Editing a nanobody against an AlpA family transcriptional regulator

The target was an AlpA family transcriptional regulator from Hyphomicrobiales.

Target sequence: MGVDTFLRLEAVKQATGLGRSSIYMLMGEAKFPKPVKLNDDGGKAVAWLASEIAEWQRQRVAARDRVAA

Starting nanobody, numbered sequentially along the chain: AVQLQASGGGFVQPGGSLRLSCAASGFTHDNLAMGWFRQAPGKEREFVSAIYLSDGSTYYADSVKGRFTISRDNSKNTVYLQMNSLRAEDTATYYCARPGSWVASSRLRLSNFAVWGQGTQVTVSS

Modelled complex:
Amino acid sequence: MGVDTFLRLEAVKQATGLGRSSIYMLMGEAKFPKPVKLNDDGGKAVAWLASEIAEWQRQRVAARDRVAA
Amino acid sequence: AVQLQASGGGFVQPGGSLRLSCAASGFTHDNLAMGWFRQAPGKEREFVSAIYLSDGSTYYADSVKGRFTISRDNSKNTVYLQMNSLRAEDTATYYCARPGSWVASSRLRLSNFAVWGQGTQVTVSS
């Protein structure tokens, strides 16, 4: 229950196999975890919670297994 | 905008059953979760149950586990809450809701739900 790991975009791409365009498309469709802002200056630096990426991954695996044939 | 319509409430004896329905209309994106909350007089609205569209997984508040079952009909954009073994403390207005975006199961709480239906009253009394 301690510190979660922040994953920058490149780490998220590696973990999910998705490209930048796909990640942002899925976020726009409300189908992918939203990132947190890393600073208060209105800048663009964001990161994703590793625990939320992991849960998203588990949901993807479960969806495949429920349709298994 | 998406609109949610909850129905199926009513008066029932303790130990009885009811099935609530939540129909969605006015569609913009697939939501990955839909859920039920309830609010008894003088109390805060509390989480009851949720189901994810992405994998069909279900989640329940401890107070309703084993008694309530959430399900959905993909073809009708409808979610159901089967309520069995009803107790007096289940008396409340029941609301269906969904988040504005993807939400982890650990964050299925009131503050993360953005779209709400009108409530339907469930009254359990002998």
């Amino acid at each position: 229950m301690g510190v979660d790991t922040f994953l920058r975009l490149e780490a998220v791409k590696q973990a999910t196999g998705l490209g930048r365009s796909s990640i942002y498309m899925l976020m726009g469709e409300a189908k992918f975890p939203k990132p947190v802002k890393l600073n208060d200056d209105g800048g663009k630096a964001v990161a994703w919670l590793a625990s939320e990426i992991a849960e998203w991954q588990r949901q993807r695996v479960a969806a495949r297994d429920r349709v298994a044939a | 905008a998406v609109q949610l319509q909850a129905s199926g409430g009513g008066f029932v004896q303790p130990g009885g059953s009811l099935r609530l329905s939540c129909a969605a209309s006015g569609f913009t994106h697939d939501n990955l979760a839909m859920g039920w909350f309830r609010q008894a007089p003088g109390k805060e609205r509390e989480f009851v149950s949720a189901i994810y569209l992405s994998d069909g997984s279900t989640y329940y508040a401890d107070s309703v586990k084993g008694r309530f079952t959430i399900s959905r009909d993909n073809s009708k954009n409808t979610v159901y809450l089967q309520m069995n073994s009803l107790r007096a403390e289940d008396t409340a207005t029941y609301y269906c809701a969904r988040p504005g975006s993807w939400v982890a199961s650990s964050r299925l709480r009131l503050s993360n739900f953005a779209v709400w239906g009108q409530g339907t009253q469930v009254t359990v009394s002998s």

All structures and binding outcomes described here were predicted by computation, and none was measured in an experiment.

The first mutant carried L32G, in the binder's CDR1, and ranked higher than the starting design. The starting nanobody could not be placed on the target with confidence, so Leu32 had no contacts to compare, and Gly32 made no consistent contact of its own. Removing a branched side chain may have relieved crowding or let the loop bend differently, but the contacts did not explain the gain. This mutant became the baseline, the design on which further edits were made and against which they were judged.

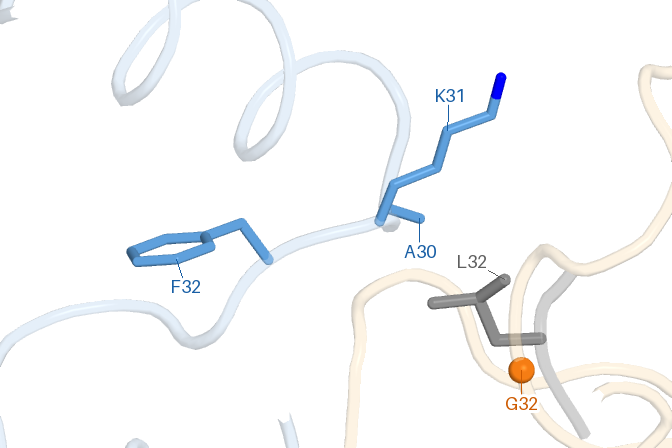
The binder's L32G edit, with the old side chain in gray, the new one in orange, and target residues Ala30, Lys31 and Phe32 in blue. The close-ups each come from a single predicted structure, whose polar contacts are dashed; a bond that most other predictions lack is treated as absent in the text.

D55P, in CDR2, had a large positive predicted effect. Asp55 had rested against the target's Ala62 alone. Pro55 lay against target Gln59, Ala62 and Ala63, and its backbone formed a hydrogen bond to Arg66. A compact nonpolar ring probably suited this alanine-rich stretch of helix better than a carboxylate, and proline may also have stiffened the loop. Elsewhere, binder Asn31 gained a hydrogen bond to the backbone of target Lys31 and packed against target Arg60, while the backbone of binder Ser54 bonded to that same arginine. D55P joined L32G in the baseline.

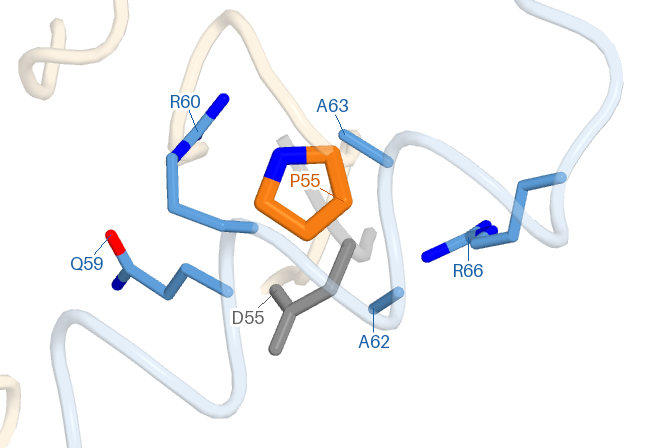
D55P beside target residues Gln59, Arg60, Ala62, Ala63 and Arg66.

The neighboring CDR2 edit S54Y ranked far lower than the baseline. Ser54 had offered a backbone hydrogen bond to target Arg60, whereas with Tyr54 no reliable arrangement of the complex emerged. The much larger ring may have been hard to accommodate with the rest of the binder as it then stood, though there were no new contacts to confirm this. The edit was set aside.

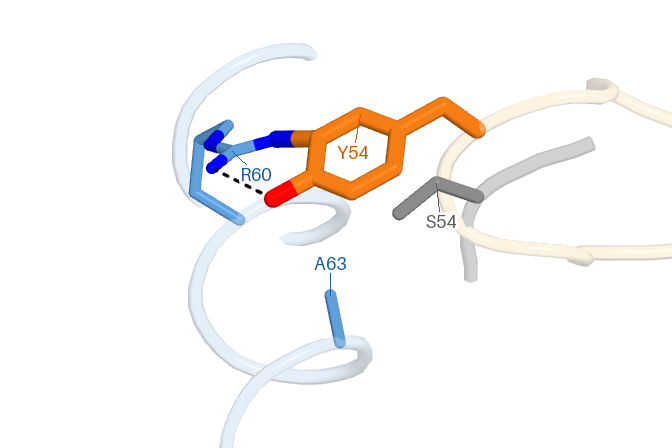
S54Y with target residues Arg60 and Ala63.

A mutant combining S54W and G56W in CDR2 with W102Y in CDR3 was much less likely to bind, by the model. In the baseline, Ser54 bonded to target Arg60 and Gly56 only grazed target Arg66. Trp102 was far more engaged: it lay against the target's loop residues Lys31, Phe32 and Pro33 and helix residues Glu52, Glu55, Trp56 and Gln59, and hydrogen-bonded to Gln59. The mutant had no dependable pose and was dropped. Shrinking the ring that spanned loop and helix could have been costly, as could the added bulk in CDR2, but these effects could not be separated.

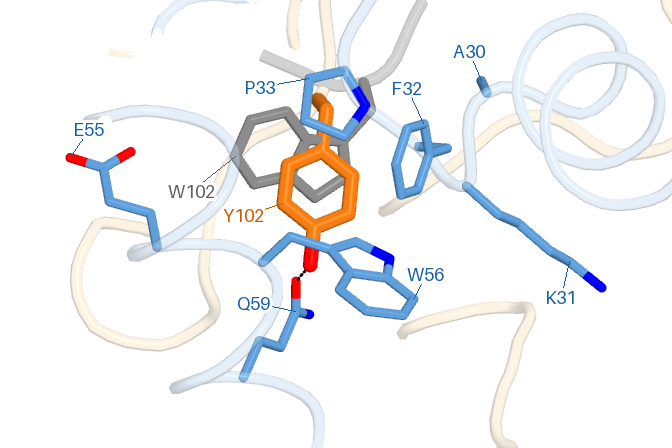
W102Y among target residues Ala30, Lys31, Phe32, Pro33, Glu55, Trp56 and Gln59.

Together, H29Q in CDR1 and S101Y and S105K in CDR3 were predicted to destabilize the complex severely. His29 had made a backbone hydrogen bond to target Lys31, Ser101 had leaned on target Lys34, and Ser105 had bonded to target Glu55 through both backbone and side chain. A lysine might seem a natural partner for that glutamate, yet the mutant could not be docked convincingly. Its long side chain may have been unable to reproduce serine's close hydrogen bonding, although any of the edits could have contributed. None was kept.

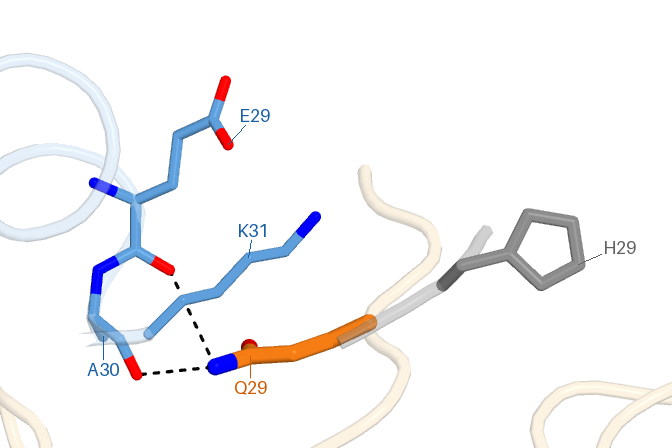
H29Q near target residues Glu29, Ala30 and Lys31.

The predicted effect of S57T and Y59H in CDR2, made with G100E in CDR3, was negative. The original residues all sat at the rim of the interface, where Ser57, Tyr59 and Gly100 brushed target Arg66, Glu55 and Ala30, respectively. Thr57 and His59 had no lasting contact, and Glu100 still only skimmed Ala30. The clearer loss was in CDR1, where binder Asn31 gave up its bond to the backbone of target Lys31 and its packing against Arg60. Edits at the rim thus seemed able to disturb another loop. The baseline was unchanged.

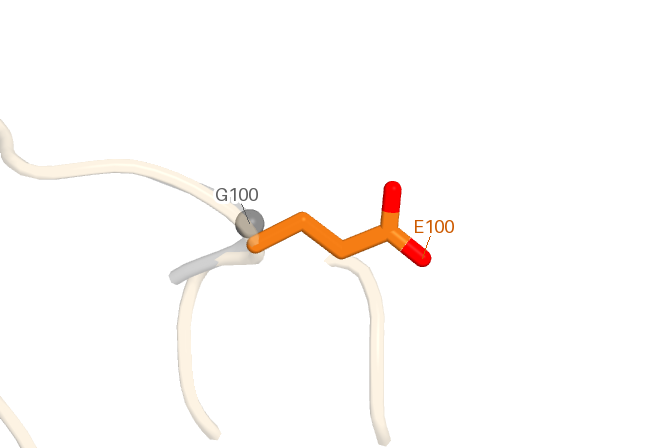
G100E, with no target residue near enough to be drawn.

With Y52V, in CDR2, the design ranked far lower. Tyr52 had packed against target Gln59, which the shorter Val52 scarcely reached. The binder shifted on the target, its Asn31 lost contact with target Lys31 and Arg60, and its framework residue Arg72 came close to target Arg66, bringing like charges together. The tyrosine ring probably served as a prop that set the binder's angle against the helix, and it was retained.

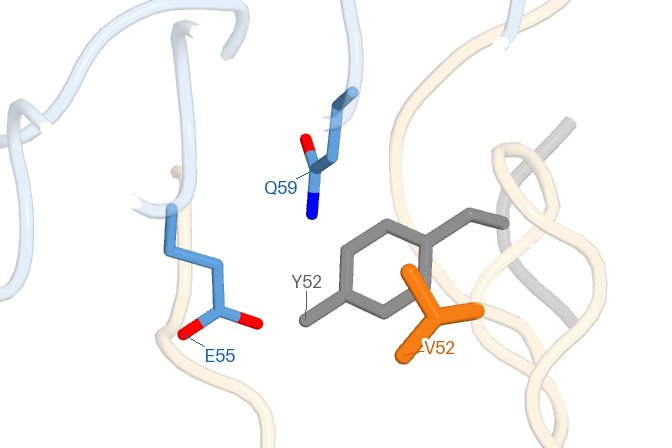
Y52V next to target residues Glu55 and Gln59.

Y52H, at the same position, also had a large negative predicted effect. Where Tyr52 had sat against target Gln59, His52 left the binder without a trustworthy placement. Histidine is aromatic but smaller and more polar than tyrosine, so the result suggested that a ring alone was insufficient and that its size or nonpolar surface mattered. Tyr52 stayed.

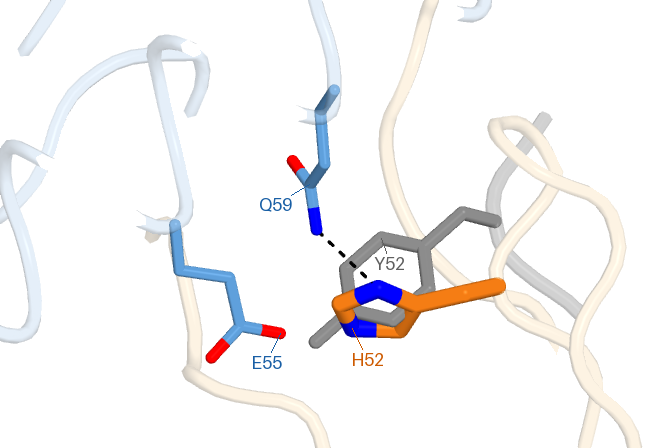
Y52H with target residues Glu55 and Gln59.

By the model, the CDR2 edit Y59D made the nanobody much less likely to bind. Tyr59 had made only glancing contact with target Glu55, and the Asp59 mutant had no well-defined pose. So light a contact did not explain so large a loss. Repulsion between the new carboxylate and Glu55 was one possibility, and a role for the tyrosine in supporting the binder's own loops was another. The edit was discarded.

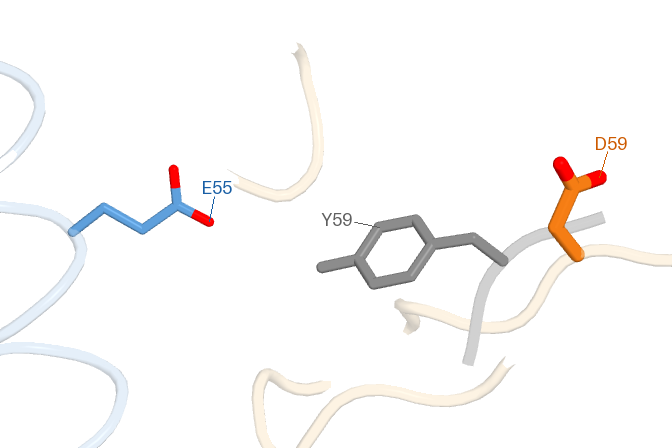
Y59D and target residue Glu55.

S101Y, now made alone in CDR3, ranked lower than the baseline and was not adopted. Both Ser101 and Tyr101 packed against the target's loop residue Lys34, so the larger side chain found no new partner, and the contacts gave no clear reason for the decline. The loss was milder than when S101Y came with H29Q and S105K, which implied that one or both of those edits had added to the damage.

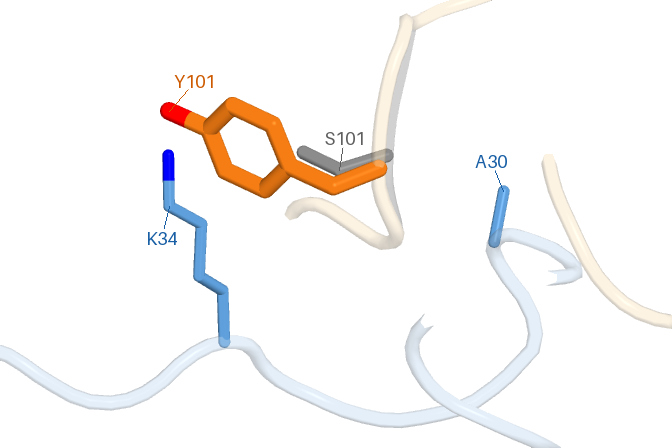
S101Y beside target residues Ala30 and Lys34.

Further along CDR3, S105D was predicted to destabilize the complex greatly. Ser105 had used its backbone and hydroxyl to hydrogen-bond with target Glu55, and with Asp105 the model found no convincing pose. Aspartate normally cannot donate a side-chain hydrogen bond, and it would have set a negative charge against the glutamate. Together with the earlier mutant containing Lys105, this suggested a preference for a small, neutral donor. Ser105 remained.

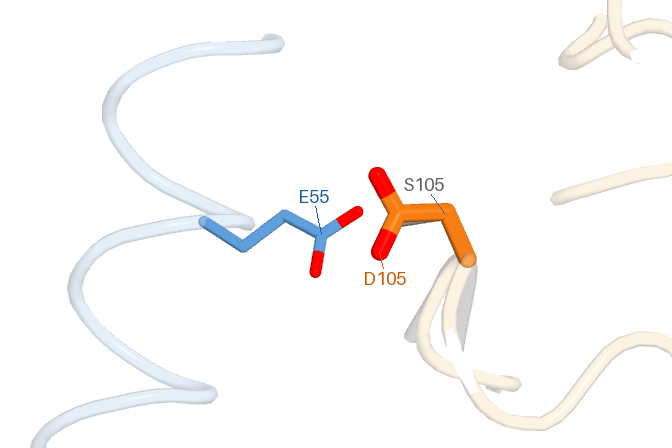
S105D near target residue Glu55, with the mutant laid onto the baseline's pose.

The CDR2 mutant P55Q ranked far below the baseline. Pro55 had covered target Gln59, Ala62 and Ala63 while its backbone bonded to Arg66, but the Gln55 design could not be positioned reliably. Like the original aspartate, glutamine is polar and leaves the backbone freer to move, which supported the idea that proline's rigidity and nonpolar ring both suited this site. The proline was kept.

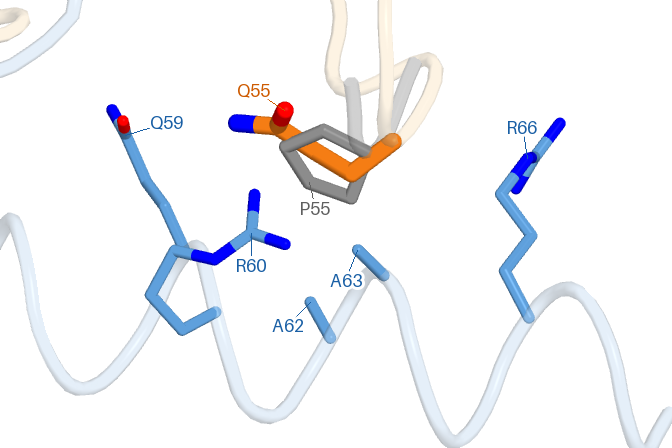
P55Q with target residues Gln59, Arg60, Ala62, Ala63 and Arg66.

Combining N31E in CDR1, P55S in CDR2 and A114G in CDR3 gave a strongly negative predicted effect. Glu31 still lay against target Lys31 and formed a salt bridge with Arg60, but lacked Asn31's bond to the Lys31 backbone. Ser55 kept the contacts with target Gln59 and Arg66 while losing those with Ala62 and Ala63. Binder position 114 had no persistent contact in either form.

The changes spread beyond the edited sites. Binder Ser54 lost its bond to target Arg60, binder Trp102 lost its packing against target Glu52 and its bond to Gln59, and binder Arg72 approached the like-charged target Arg66. A new salt bridge evidently did not ensure a better prediction when the surrounding fit deteriorated. All three edits were left behind.

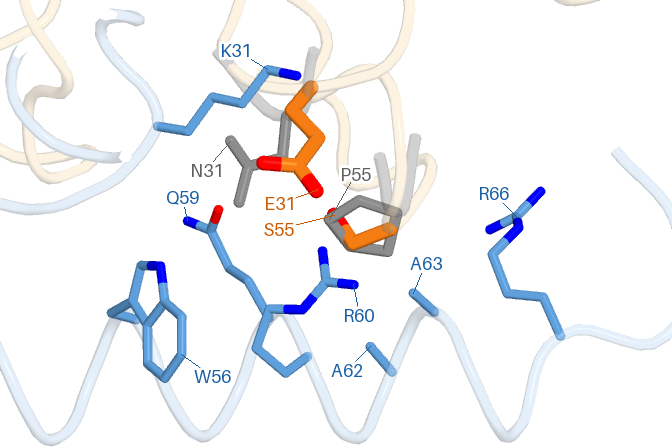
P55S and N31E among target residues Lys31, Trp56, Gln59, Arg60, Ala62, Ala63 and Arg66.

The model judged a mutant with N31Y and G32Y in CDR1 and Y52T in CDR2 far less likely to bind. Tyr31 preserved the packing against target Lys31 and Arg60, but not Asn31's hydrogen bond. Tyr32 bonded to the backbone of target Glu29, where Gly32 had merely brushed Ala30, and Thr52 hardly reached Tyr52's partner, target Gln59. The pose moved, and binder Trp102 gained a backbone-to-backbone bond with target Ala30. Meanwhile, binder Ser54 lost its bond to target Arg60, and Pro55 came away from target Gln59 and Ala62. The shift recalled Y52V, making the shortened residue 52 a plausible but unproven cause. The baseline stood.

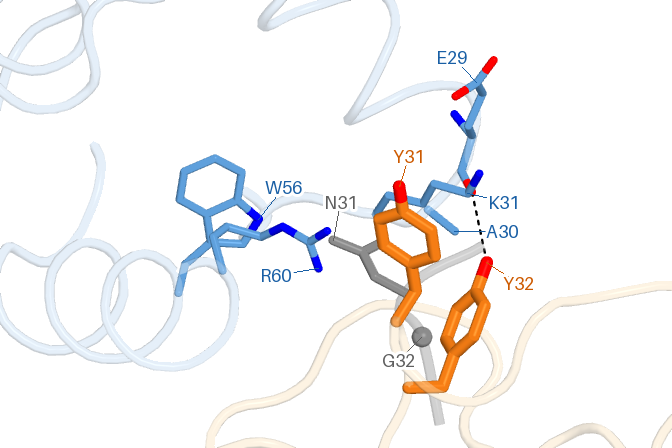
N31Y and G32Y with target residues Glu29, Ala30, Lys31, Trp56 and Arg60.

S54Y in CDR2, this time accompanied by P99A and V103I in CDR3, ranked higher than the baseline. In place of Ser54's backbone bond to target Arg60, Tyr54 packed against target Lys31 and Arg60 and hydrogen-bonded to the arginine. Tyrosine can suit such residues by laying its ring along their long side chains while offering a polar hydroxyl. Binder Asn31 exchanged its bond to target Lys31 and its packing against Arg60 for a backbone-to-backbone bond with Glu29. Binder Ser57 settled against target Gln59, and Pro55 lost contact with target Ala62.

Neither binder position 99 nor 103 touched the target consistently, before or after. Yet S54Y alone had ranked far lower, so one or both CDR3 edits apparently made the tyrosine acceptable, perhaps by altering loop shape. All three entered the baseline.

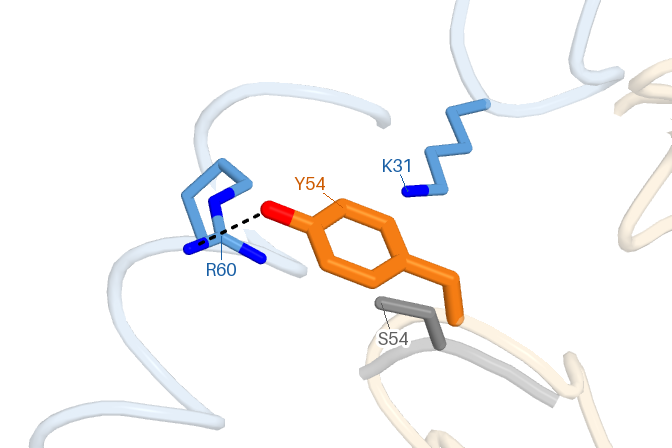
S54Y beside target residues Lys31 and Arg60, with the old binder laid onto the new pose.

On this baseline, the CDR1 edit N31I was predicted to destabilize the complex. Asn31 had packed against target Lys31 and shared a backbone hydrogen bond with Glu29, whereas Ile31 only grazed Glu29 and Ala30. Binder Trp102 gained packing against target Gln59, which did not compensate. Isoleucine branches close to the backbone and may have kept CDR1 from approaching the target's loop. Asn31 was retained.

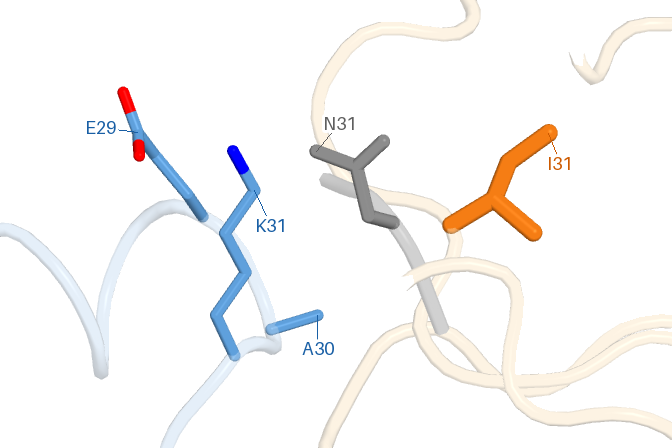
N31I near target residues Glu29, Ala30 and Lys31.

For Y52R, in CDR2, the predicted effect was large and negative. Arg52 packed against target Gln59, as Tyr52 had, and added a salt bridge to Glu55. However, binder Pro55 lost its packing against target Ala63, and binder Ser57 came off target Gln59. Binder Asn31 now reached the backbone of target Glu29 through its side chain instead of its backbone, and rested on Ala30. These modest rearrangements only partly explained the drop, but a flexible, charged chain may have supported CDR2 less well than a broad, rigid ring. The edit was not kept.

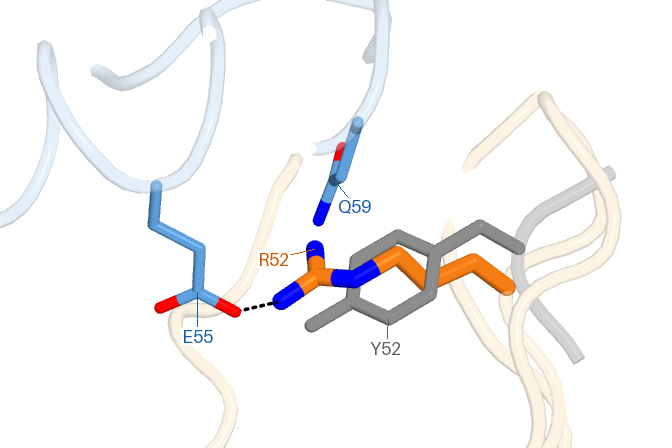
Y52R beside target residues Glu55 and Gln59.

The best design overall carried L32G, S54Y, D55P, P99A and V103I. It ranked far higher than the starting nanobody, and its interface was predicted with moderate confidence.

Final sequence: AVQLQASGGGFVQPGGSLRLSCAASGFTHDNGAMGWFRQAPGKEREFVSAIYLYPGSTYYADSVKGRFTISRDNSKNTVYLQMNSLRAEDTATYYCARAGSWIASSRLRLSNFAVWGQGTQVTVSS

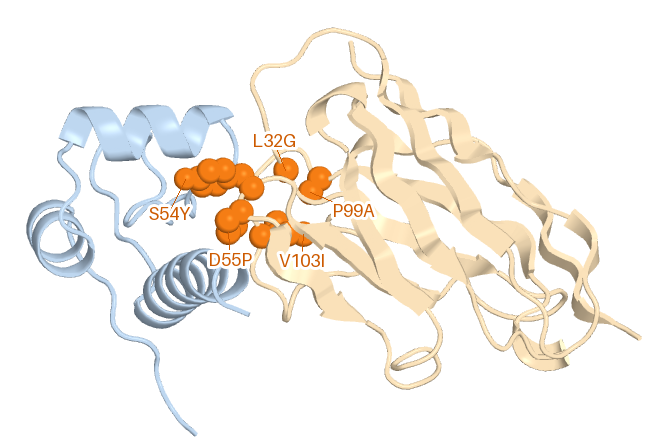
The whole final complex, with the target in pale blue, the binder in pale orange, and side chains that differ from the start as orange spheres.

The predictions favored a binder that engaged both the target's Ala30 to Lys34 loop and its helical surface from Glu52 to Arg66. In CDR3, the large indole of Trp102 spanned the two, although its contribution was never tested alone. Small residues surrounded it: Ser101 against target Lys34, Ala104 against target Glu52, and Ser105 as a neutral hydrogen-bond donor to target Glu55. In CDR2, the model preferred Tyr52 against target Gln59, with Ser57 alongside, and a rigid Pro55 against target Gln59 and Ala63, its backbone bonded to Arg66. Tyr54 against target Lys31 and Arg60 was favored only in the mutant that also had Ala99 and Ile103. In CDR1, the preference was for a compact, polar Asn31 at the target's Glu29 and Lys31, followed by glycine.

The predictions disfavored replacing the binder's Tyr52 or Pro55, enlarging Ser101 to tyrosine, and placing aspartate at binder positions 59 or 105, near target Glu55. Although the target's surface was rich in charged residues, the mutants that gained salt bridges ranked far lower. What the model favored here was close packing and hydrogen bonding by uncharged residues.